Q: What are the two sequences?

A: The target is an S-protein homolog from Handroanthus impetiginosus, possibly a single domain of it: MAHILKKSVLFFLLYQFFFLQPMAKKCFLTDRFEVHVLNALPPNSPPLFAHCASGDDDLGNRTLSYPNQEFHWSFCESILHNTFFFCTLSWGPKHTYLIAYKSGWNSKCPSFVCTFAAKTDGIYFSGEIPVALKKVINW

The starting binder is an antibody Fv: VH: EVQLVQSGAEVKKPGESLRISCKGSGYTFTGYYLTWVRQMPGKGLEWMGRIDPYNSKTNYSPSFQGHVTISADKSISTAYLQWSSLKASDTAMYYCARDSEFLKGVFEYWGQGTLVTVSS VL: DIQMTQSPSSLSASVGDRVTITCRASQSIESLLNWYQQKPGKAPKLLIYAASSLQSGVPSRFSGSGSGTDFTLTISSLQPEDFATYYCQQAYDTSGITFGQGTKVEIK

The two are predicted to dock like this:
Amino acid sequence: MAHILKKSVLFFLLYQFFFLQPMAKKCFLTDRFEVHVLNALPPNSPPLFAHCASGDDDLGNRTLSYPNQEFHWSFCESILHNTFFFCTLSWGPKHTYLIAYKSGWNSKCPSFVCTFAAKTDGIYFSGEIPVALKKVINW
Amino acid sequence: EVQLVQSGAEVKKPGESLRISCKGSGYTFTGYYLTWVRQMPGKGLEWMGRIDPYNSKTNYSPSFQGHVTISADKSISTAYLQWSSLKASDTAMYYCARDSEFLKGVFEYWGQGTLVTVSS
Amino acid sequence: DIQMTQSPSSLSASVGDRVTITCRASQSIESLLNWYQQKPGKAPKLLIYAASSLQSGVPSRFSGSGSGTDFTLTISSLQPEDFATYYCQQAYDTSGITFGQGTKVEIK
């Protein structure tokens, strides 16, 4: 009496294993964070321009033309705890800069997601999911 | 409420060592840079340097590199400014300041100052 | 180092006057300039950040403008409590932050 897994059953089990596993990347010895920059401006506004970088990574110039358009990136916190990202934001004649992440921000982003949203009167921030925006910077 | 409370005034002689302190409260101490600023009698403000209390990384103004040591003890939310050998020219008011929440190099909160007098 | 030069070094004005203080950087600092007010015996107080953004709780008679190398702090209608020394400070090179030498404003 031989118990042989059918080819279709083995394929189904492998499919379950590879395609139902969490796709989130893990960091070595540190937490993974994600930062979002969101256009929360009214329809038909001028575009929001953003340029974000760290000491090692330049994320390039970004143009966010539409309401609710965003860009985001994820990274592992440095094992030396010296991670730092900043952004410059421009909207028509308005501009500002901000710290987008700094090592130690587990307290500001307990969800491991930091969200910055540009609105007509300034920049809003949420470190929780679901997002609960509060104003942090004036234009 | 964010507060930075500095140690009391000091009267010292040249050649003595000194460490002054700045205790932060009402915020997560390791989440923000902390800066020391000197103001000599009748003079303007001078940036001395800063520390990131999360990783202890320091940056010094070239004018103060090798003259002072900036450190922090994050277990008690306290930053320090330290001299191994004071000079009469170190007579000044010393302020600590914290960066704005999201703005590097914008000093939103300041300590009350520590007057250091160094005289023979 | 980026040198910050303020003008004038002191001025006297009457309550209600428009007061203008200038700050010049030795190289472009974009809009990364802050203004502080310091009263005798007190720590500095942040007024303006990023050249033109008003800090929360600061009266609207204070305004800032400029970019590149030339910056201006304006008090539209001077009040008795505005007697103080004003400092500009660049945040462009945060590894070598520098202040202007200060402008003392005296009320007649």

Residues are numbered sequentially along each chain, not by an antibody scheme. None of these binders has been made or assayed, so every structure and outcome is a prediction.

Q: Where does the antibody sit?

A: It covers target strands bearing F84, Y97, I99, F116, F125, V136 and I137, and a loop bearing W105, S107 and K108. Heavy-chain CDR-H3 lies on this largely hydrophobic surface, while heavy-chain D52 and E101 form salt bridges with target K102 and K108, respectively. This design is the first template, the best so far, on which each round builds and against which it is judged.

Q: What does heavy-chain S100N do?

A: It is predicted to bind more tightly and becomes the template. Neither serine nor asparagine at this CDR-H3 position touches the target steadily here, so the contacts do not explain the gain.

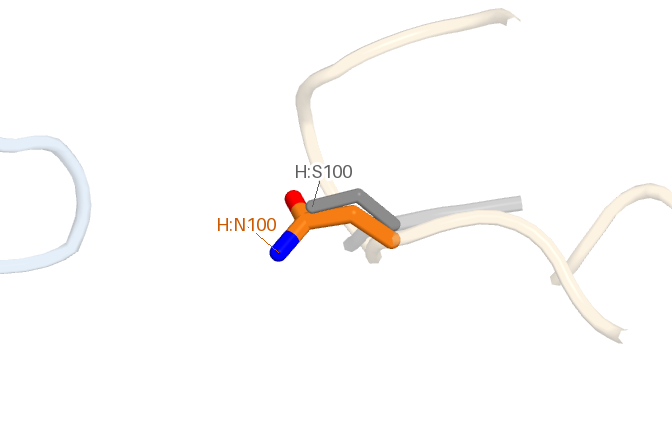
Heavy-chain S100N, with the old side chain gray and the new one orange; target residues, blue in these close-ups, are too distant to appear. The close-ups each come from a single predicted structure, whose polar contacts are dashed; the text goes by what most predictions agree on, which may be fewer bonds.

Q: What about heavy-chain Y32F+K104L+G105S with light-chain L32F?

A: The combination scores above the template and is carried forward. Heavy-chain K104 lay against target I99, whereas leucine reaches F84 and K102 as well, plausibly suiting that greasy patch better than a charge does. In CDR-H1, heavy-chain position 32 goes from grazing target K102 and K108 to resting on V136. In CDR-L1, light-chain position 32 moves from target Y97 to F86. Heavy-chain position 105 still has no steady partner.

The pose also shifts, and heavy-chain D52 trades its salt bridge with target K102 for a hydrogen bond to S107. No single substitution can take the credit.

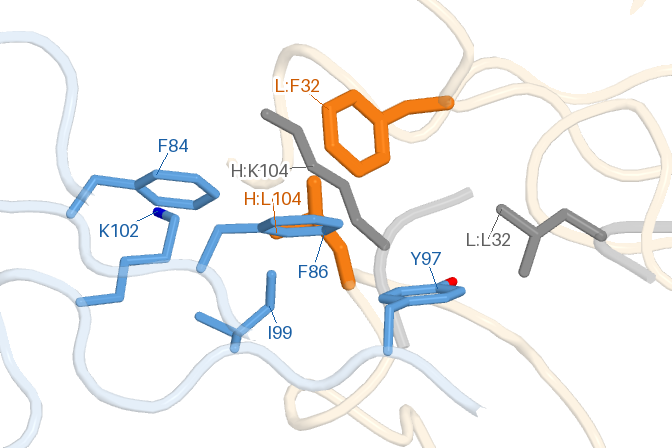
Heavy-chain K104L and light-chain L32F with target F84, F86, Y97, I99 and K102.

Q: And heavy-chain G31D+Y54D+L104M with light-chain Y49L?

A: Predicted binding is about the same, so the template stays. Heavy-chain position 31 keeps its backbone hydrogen bond to target K108, and light-chain framework position 49 still meets target Y97. Heavy-chain M104 retains target F84 and I99 but not K102. In CDR-H2, heavy-chain Y54 covered target S107 and P110, while aspartate only brushes S107, and heavy-chain D52 loses its hydrogen bond. These contacts may be dispensable, or the effects may cancel.

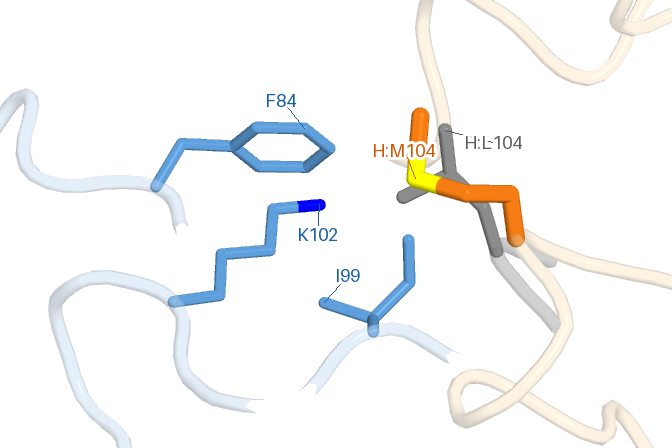
Heavy-chain L104M with target F84, I99 and K102.

Q: How does heavy-chain Y54S+L103S+L104I with light-chain T94I fare?

A: It scores far below the template, and no reliable pose emerges. In the template, heavy-chain L103 lies against target Y97 and I137, and light-chain T94 hydrogen-bonds to target K102. Serine offers little hydrophobic surface, and isoleucine cannot make threonine's side-chain bond. Heavy-chain positions 54 and 104 change too, so the cause is unresolved.

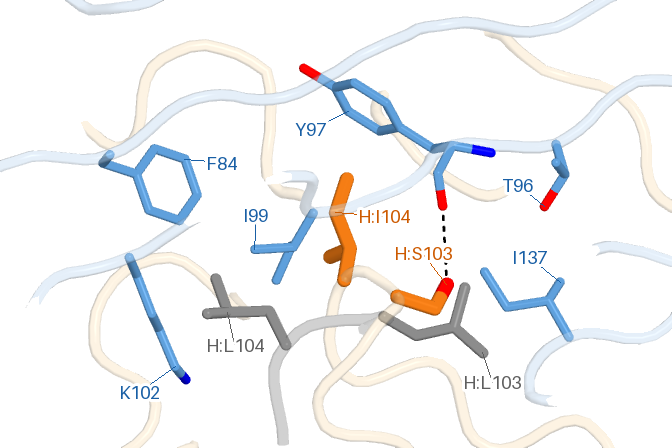
Heavy-chain L103S+L104I with target F84, T96, Y97, I99, K102 and I137.

Q: What happens with heavy-chain L103D?

A: It is predicted to destabilize the complex greatly. Aspartate still touches target I137 but loses both the packing and the backbone hydrogen bond with Y97. Neighboring heavy-chain L104 slides from target F84 and K102 toward Y97. A charge probably sits poorly between these nonpolar side chains, and a new salt bridge from heavy-chain E101 to target K102 does not compensate.

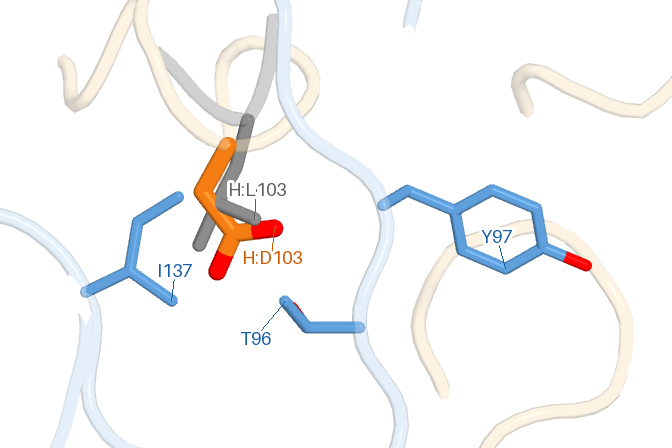
Heavy-chain L103D with target T96, Y97 and I137.

Q: What of heavy-chain F32Q+E101W with light-chain Y49V+T94Y?

A: This variant is predicted to bind much more weakly. Heavy-chain Q32 hardly reaches target V136, where phenylalanine rested. Heavy-chain W101 gives up the salt bridge with target K108 and spreads over K102, W105 and K108, while heavy-chain G31 loses its backbone bond. Light-chain V49 keeps target Y97, and light-chain Y94 still bonds to target K102. Lost hydrophobic contact or tryptophan's bulk could be responsible.

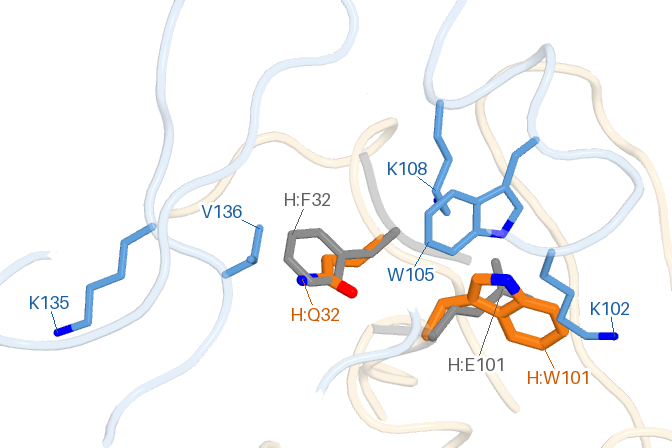
Heavy-chain F32Q+E101W with target K102, W105, K108, K135 and V136.

Q: And heavy-chain E101Q+F102A+Y109L with light-chain Y49H?

A: It scores far below the template, with no dependable placement on the target. Heavy-chain F102 had filled a pocket lined by target W105, F116, F125, V136 and I137, which alanine would leave mostly empty. That is a likely cause, though heavy-chain E101 also loses its charge and light-chain Y49 was touching target Y97. Heavy-chain Y109 had no steady contact.

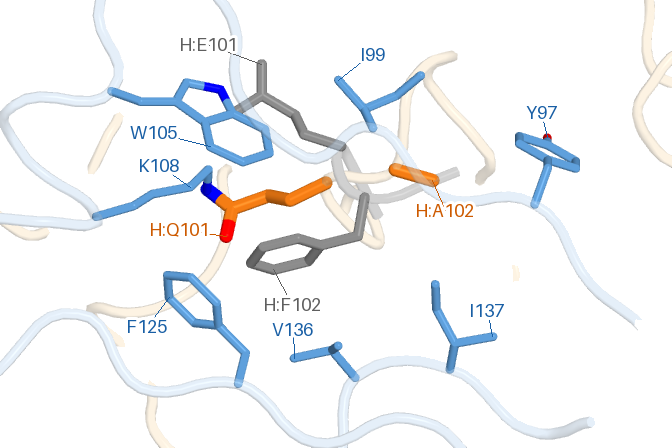
Heavy-chain E101Q+F102A, laid onto the template's pose, with target Y97, I99, W105, K108, F125, V136 and I137.

Q: What does heavy-chain L103I do?

A: Much weaker binding is predicted. Isoleucine keeps target I137 but loses the packing and backbone bond with Y97, and light-chain Y49 also leaves that residue. Because isoleucine is leucine's isomer, branched nearer the backbone, shape appears to matter here as well as hydrophobicity.

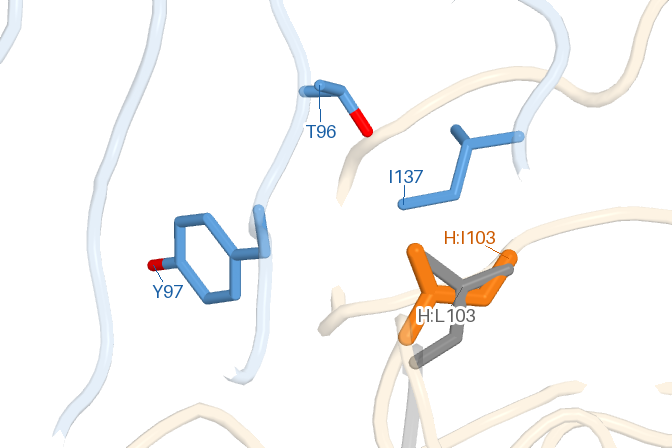
Heavy-chain L103I with target T96, Y97 and I137.

Q: And heavy-chain F102I?

A: It is predicted to destabilize the complex substantially. The backbone hydrogen bond with target I99 survives, as does much of the pocket contact, but K108 and I137 are no longer reached. Heavy-chain E101 loses its salt bridge, and heavy-chain L104 leaves target F84 and K102. The broad, flat ring may be what seats the whole loop.

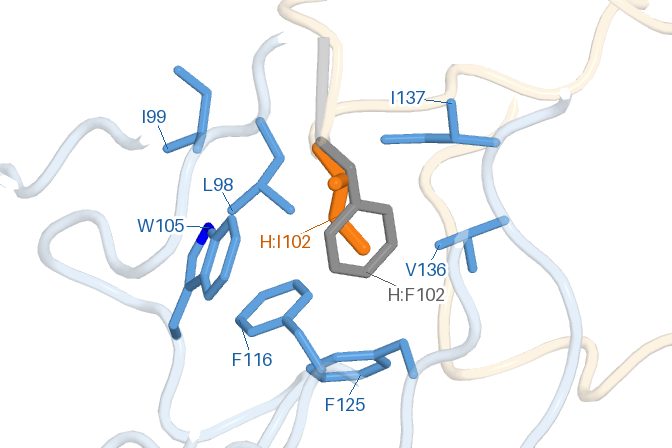
Heavy-chain F102I with target L98, I99, W105, F116, F125, V136 and I137.

Q: What about heavy-chain T28Y+E101M with light-chain A50M+T94Y?

A: It scores level with the template and is not kept. Heavy-chain M101 exchanges the salt bridge for nonpolar contact with target W105 and K108, and heavy-chain D52 takes over pairing with K108. Heavy-chain Y28 leans on target K134, which threonine only grazed. Light-chain M50 adds target F86 to Y97, and light-chain Y94 rests against target K102 without threonine's hydrogen bond. The added contact brings no net predicted gain.

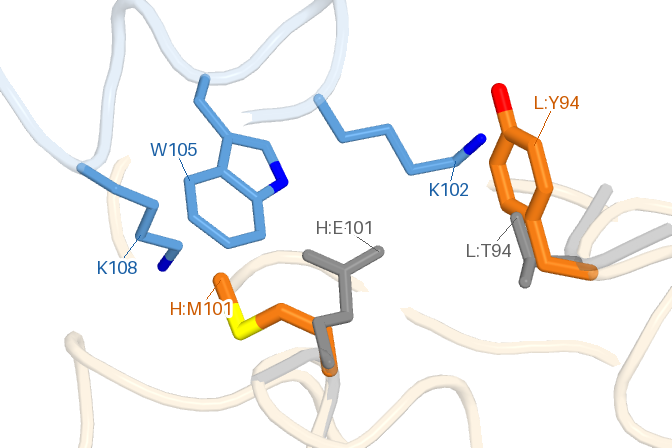
Heavy-chain E101M and light-chain T94Y with target K102, W105 and K108.

Q: How does heavy-chain D52F fare?

A: It is predicted to bind more weakly. Phenylalanine lies against target S107 and K108 but cannot make aspartate's hydrogen bond to S107. Heavy-chain Y54 loses target S107, heavy-chain L103 loses its backbone bond to target Y97, and heavy-chain L104 leaves target F84. The bond to S107 also vanished in the third round at no net cost, so the ring's bulk may be the larger problem.

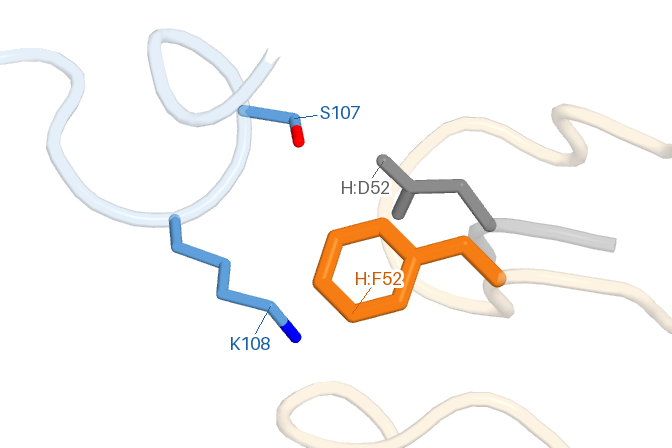
Heavy-chain D52F with target S107 and K108.

Q: What happens with heavy-chain F102M?

A: The variant scores far below the template. Like isoleucine, methionine keeps the backbone bond to target I99 and misses K108 and I137. Heavy-chain L103 loses its backbone bond, and heavy-chain L104 again leaves target F84 and K102. A flexible hydrophobic chain seems no replacement for the ring.

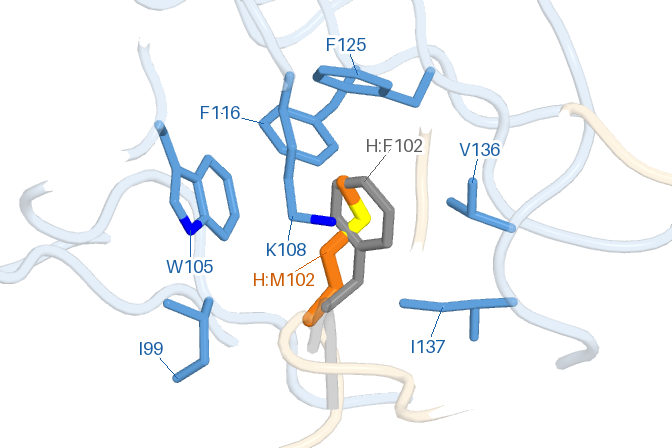
Heavy-chain F102M with target I99, W105, K108, F116, F125, V136 and I137.

Q: And heavy-chain E101L?

A: It is predicted to stabilize the complex and becomes the template. Glutamate formed a salt bridge with target K108, whereas leucine nestles against both W105 and K108. That lysine leaves heavy-chain G31 and F102, gaining a salt bridge with heavy-chain D52, a backbone bond from heavy-chain T30 and contact with heavy-chain Y33.

Leucine plausibly adds hydrophobic contact while the lysine's charge finds another partner. Methionine came with the same rearrangement and no net gain, though it was accompanied by other substitutions.

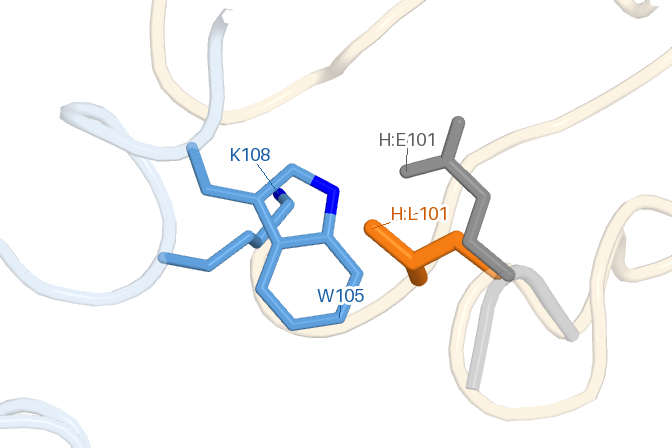
Heavy-chain E101L with target W105 and K108.

Q: What of heavy-chain F32Q+L101Y+F102L with light-chain F32Y?

A: It is predicted to bind far more weakly, and its pose is uncertain. Heavy-chain F102 loses its ring, which was costly in the single substitutions. However, the heavy-chain residues facing target V136 and W105 also change, as does the light-chain residue facing target F86, so the blame cannot be assigned.

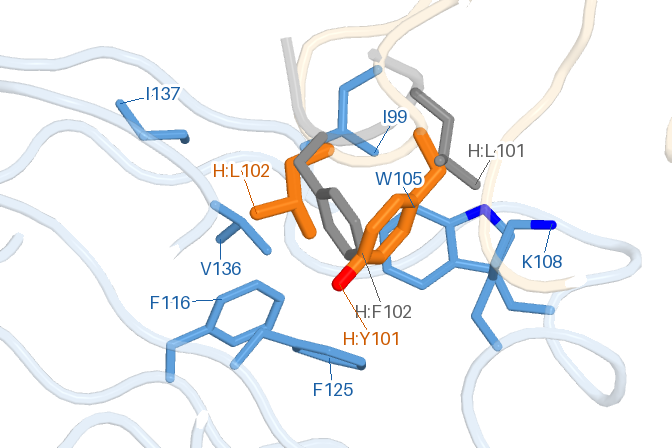
Heavy-chain L101Y+F102L with target I99, W105, K108, F116, F125, V136 and I137.

Q: What about heavy-chain F32V+Y33F+L101M+V106W?

A: It falls far below the template in score, without a trustworthy pose. On the heavy chain, F32 had met target V136, Y33 and L101 had flanked target K108, and V106 had only skimmed target Y97. Shrinking position 32 or crowding position 106 could be responsible, but neither is isolated.

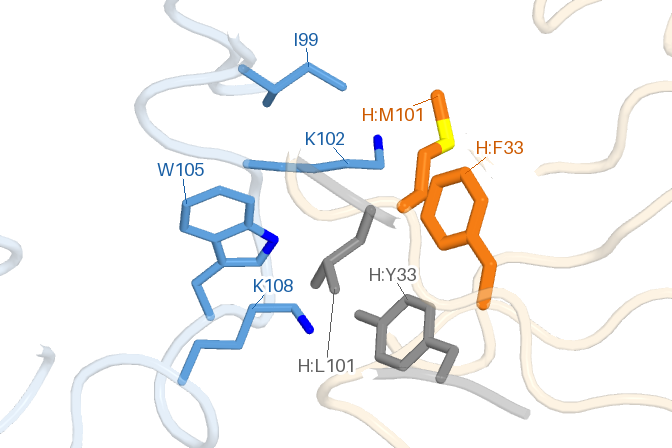
Heavy-chain Y33F+L101M with target I99, K102, W105 and K108.

Q: And heavy-chain L103W?

A: A large destabilization is predicted, and no convincing pose remains. Tryptophan is probably too big for the space leucine occupies between target Y97 and I137.

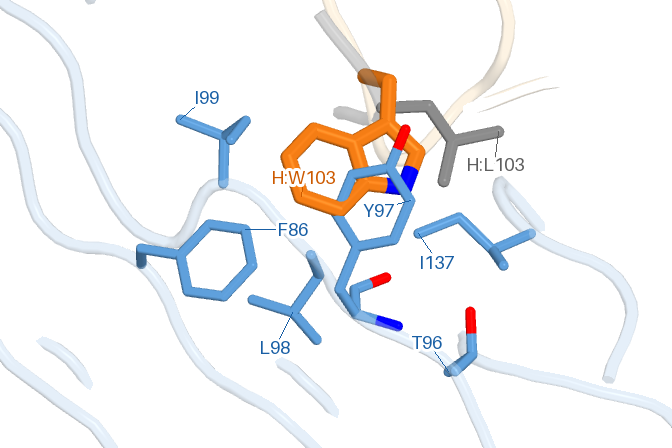
Heavy-chain L103W, laid onto the template's pose, with target F86, T96, Y97, L98, I99 and I137.

Q: Which design is best overall?

A: The template from the thirteenth round, carrying heavy-chain Y32F+S100N+E101L+K104L+G105S and light-chain L32F: VH: EVQLVQSGAEVKKPGESLRISCKGSGYTFTGFYLTWVRQMPGKGLEWMGRIDPYNSKTNYSPSFQGHVTISADKSISTAYLQWSSLKASDTAMYYCARDNLFLLSVFEYWGQGTLVTVSS VL: DIQMTQSPSSLSASVGDRVTITCRASQSIESFLNWYQQKPGKAPKLLIYAASSLQSGVPSRFSGSGSGTDFTLTISSLQPEDFATYYCQQAYDTSGITFGQGTKVEIK

It is predicted to bind far more tightly than the starting design, with a confidently modelled interface. Here heavy-chain N100 hydrogen-bonds to the backbone of target V136, a contact not seen when it was introduced.

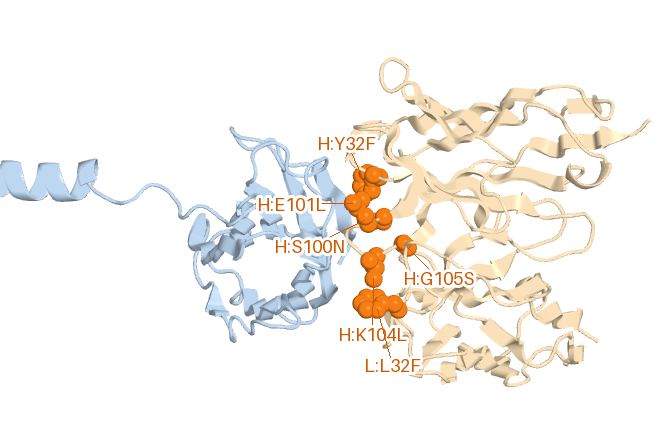
The final complex, with the target pale blue, the binder pale orange and side chains that differ from the start as orange spheres.

Q: What does this target want from a binder?

A: The predictions favor a hydrophobic CDR-H3 of closely matched shape. Heavy-chain position 102 wants phenylalanine in the pocket of target W105, F116, F125, V136 and I137, with its backbone bonded to I99. Heavy-chain position 103 wants leucine between target Y97 and I137. Leucine is also favored at heavy-chain 101, beside target W105, with heavy-chain D52 pairing with target K108, and asparagine is favored over serine at heavy-chain 100.

Other preferences rest only on combined substitutions: leucine or perhaps methionine at heavy-chain 104 over target F84 and I99, and phenylalanine at position 32 of the heavy and light chains, against target V136 and F86, respectively.

The predictions argue against nonaromatic replacements at heavy-chain 102, against charge, branching near the backbone or extra bulk at heavy-chain 103, and against a bulky ring at heavy-chain 52.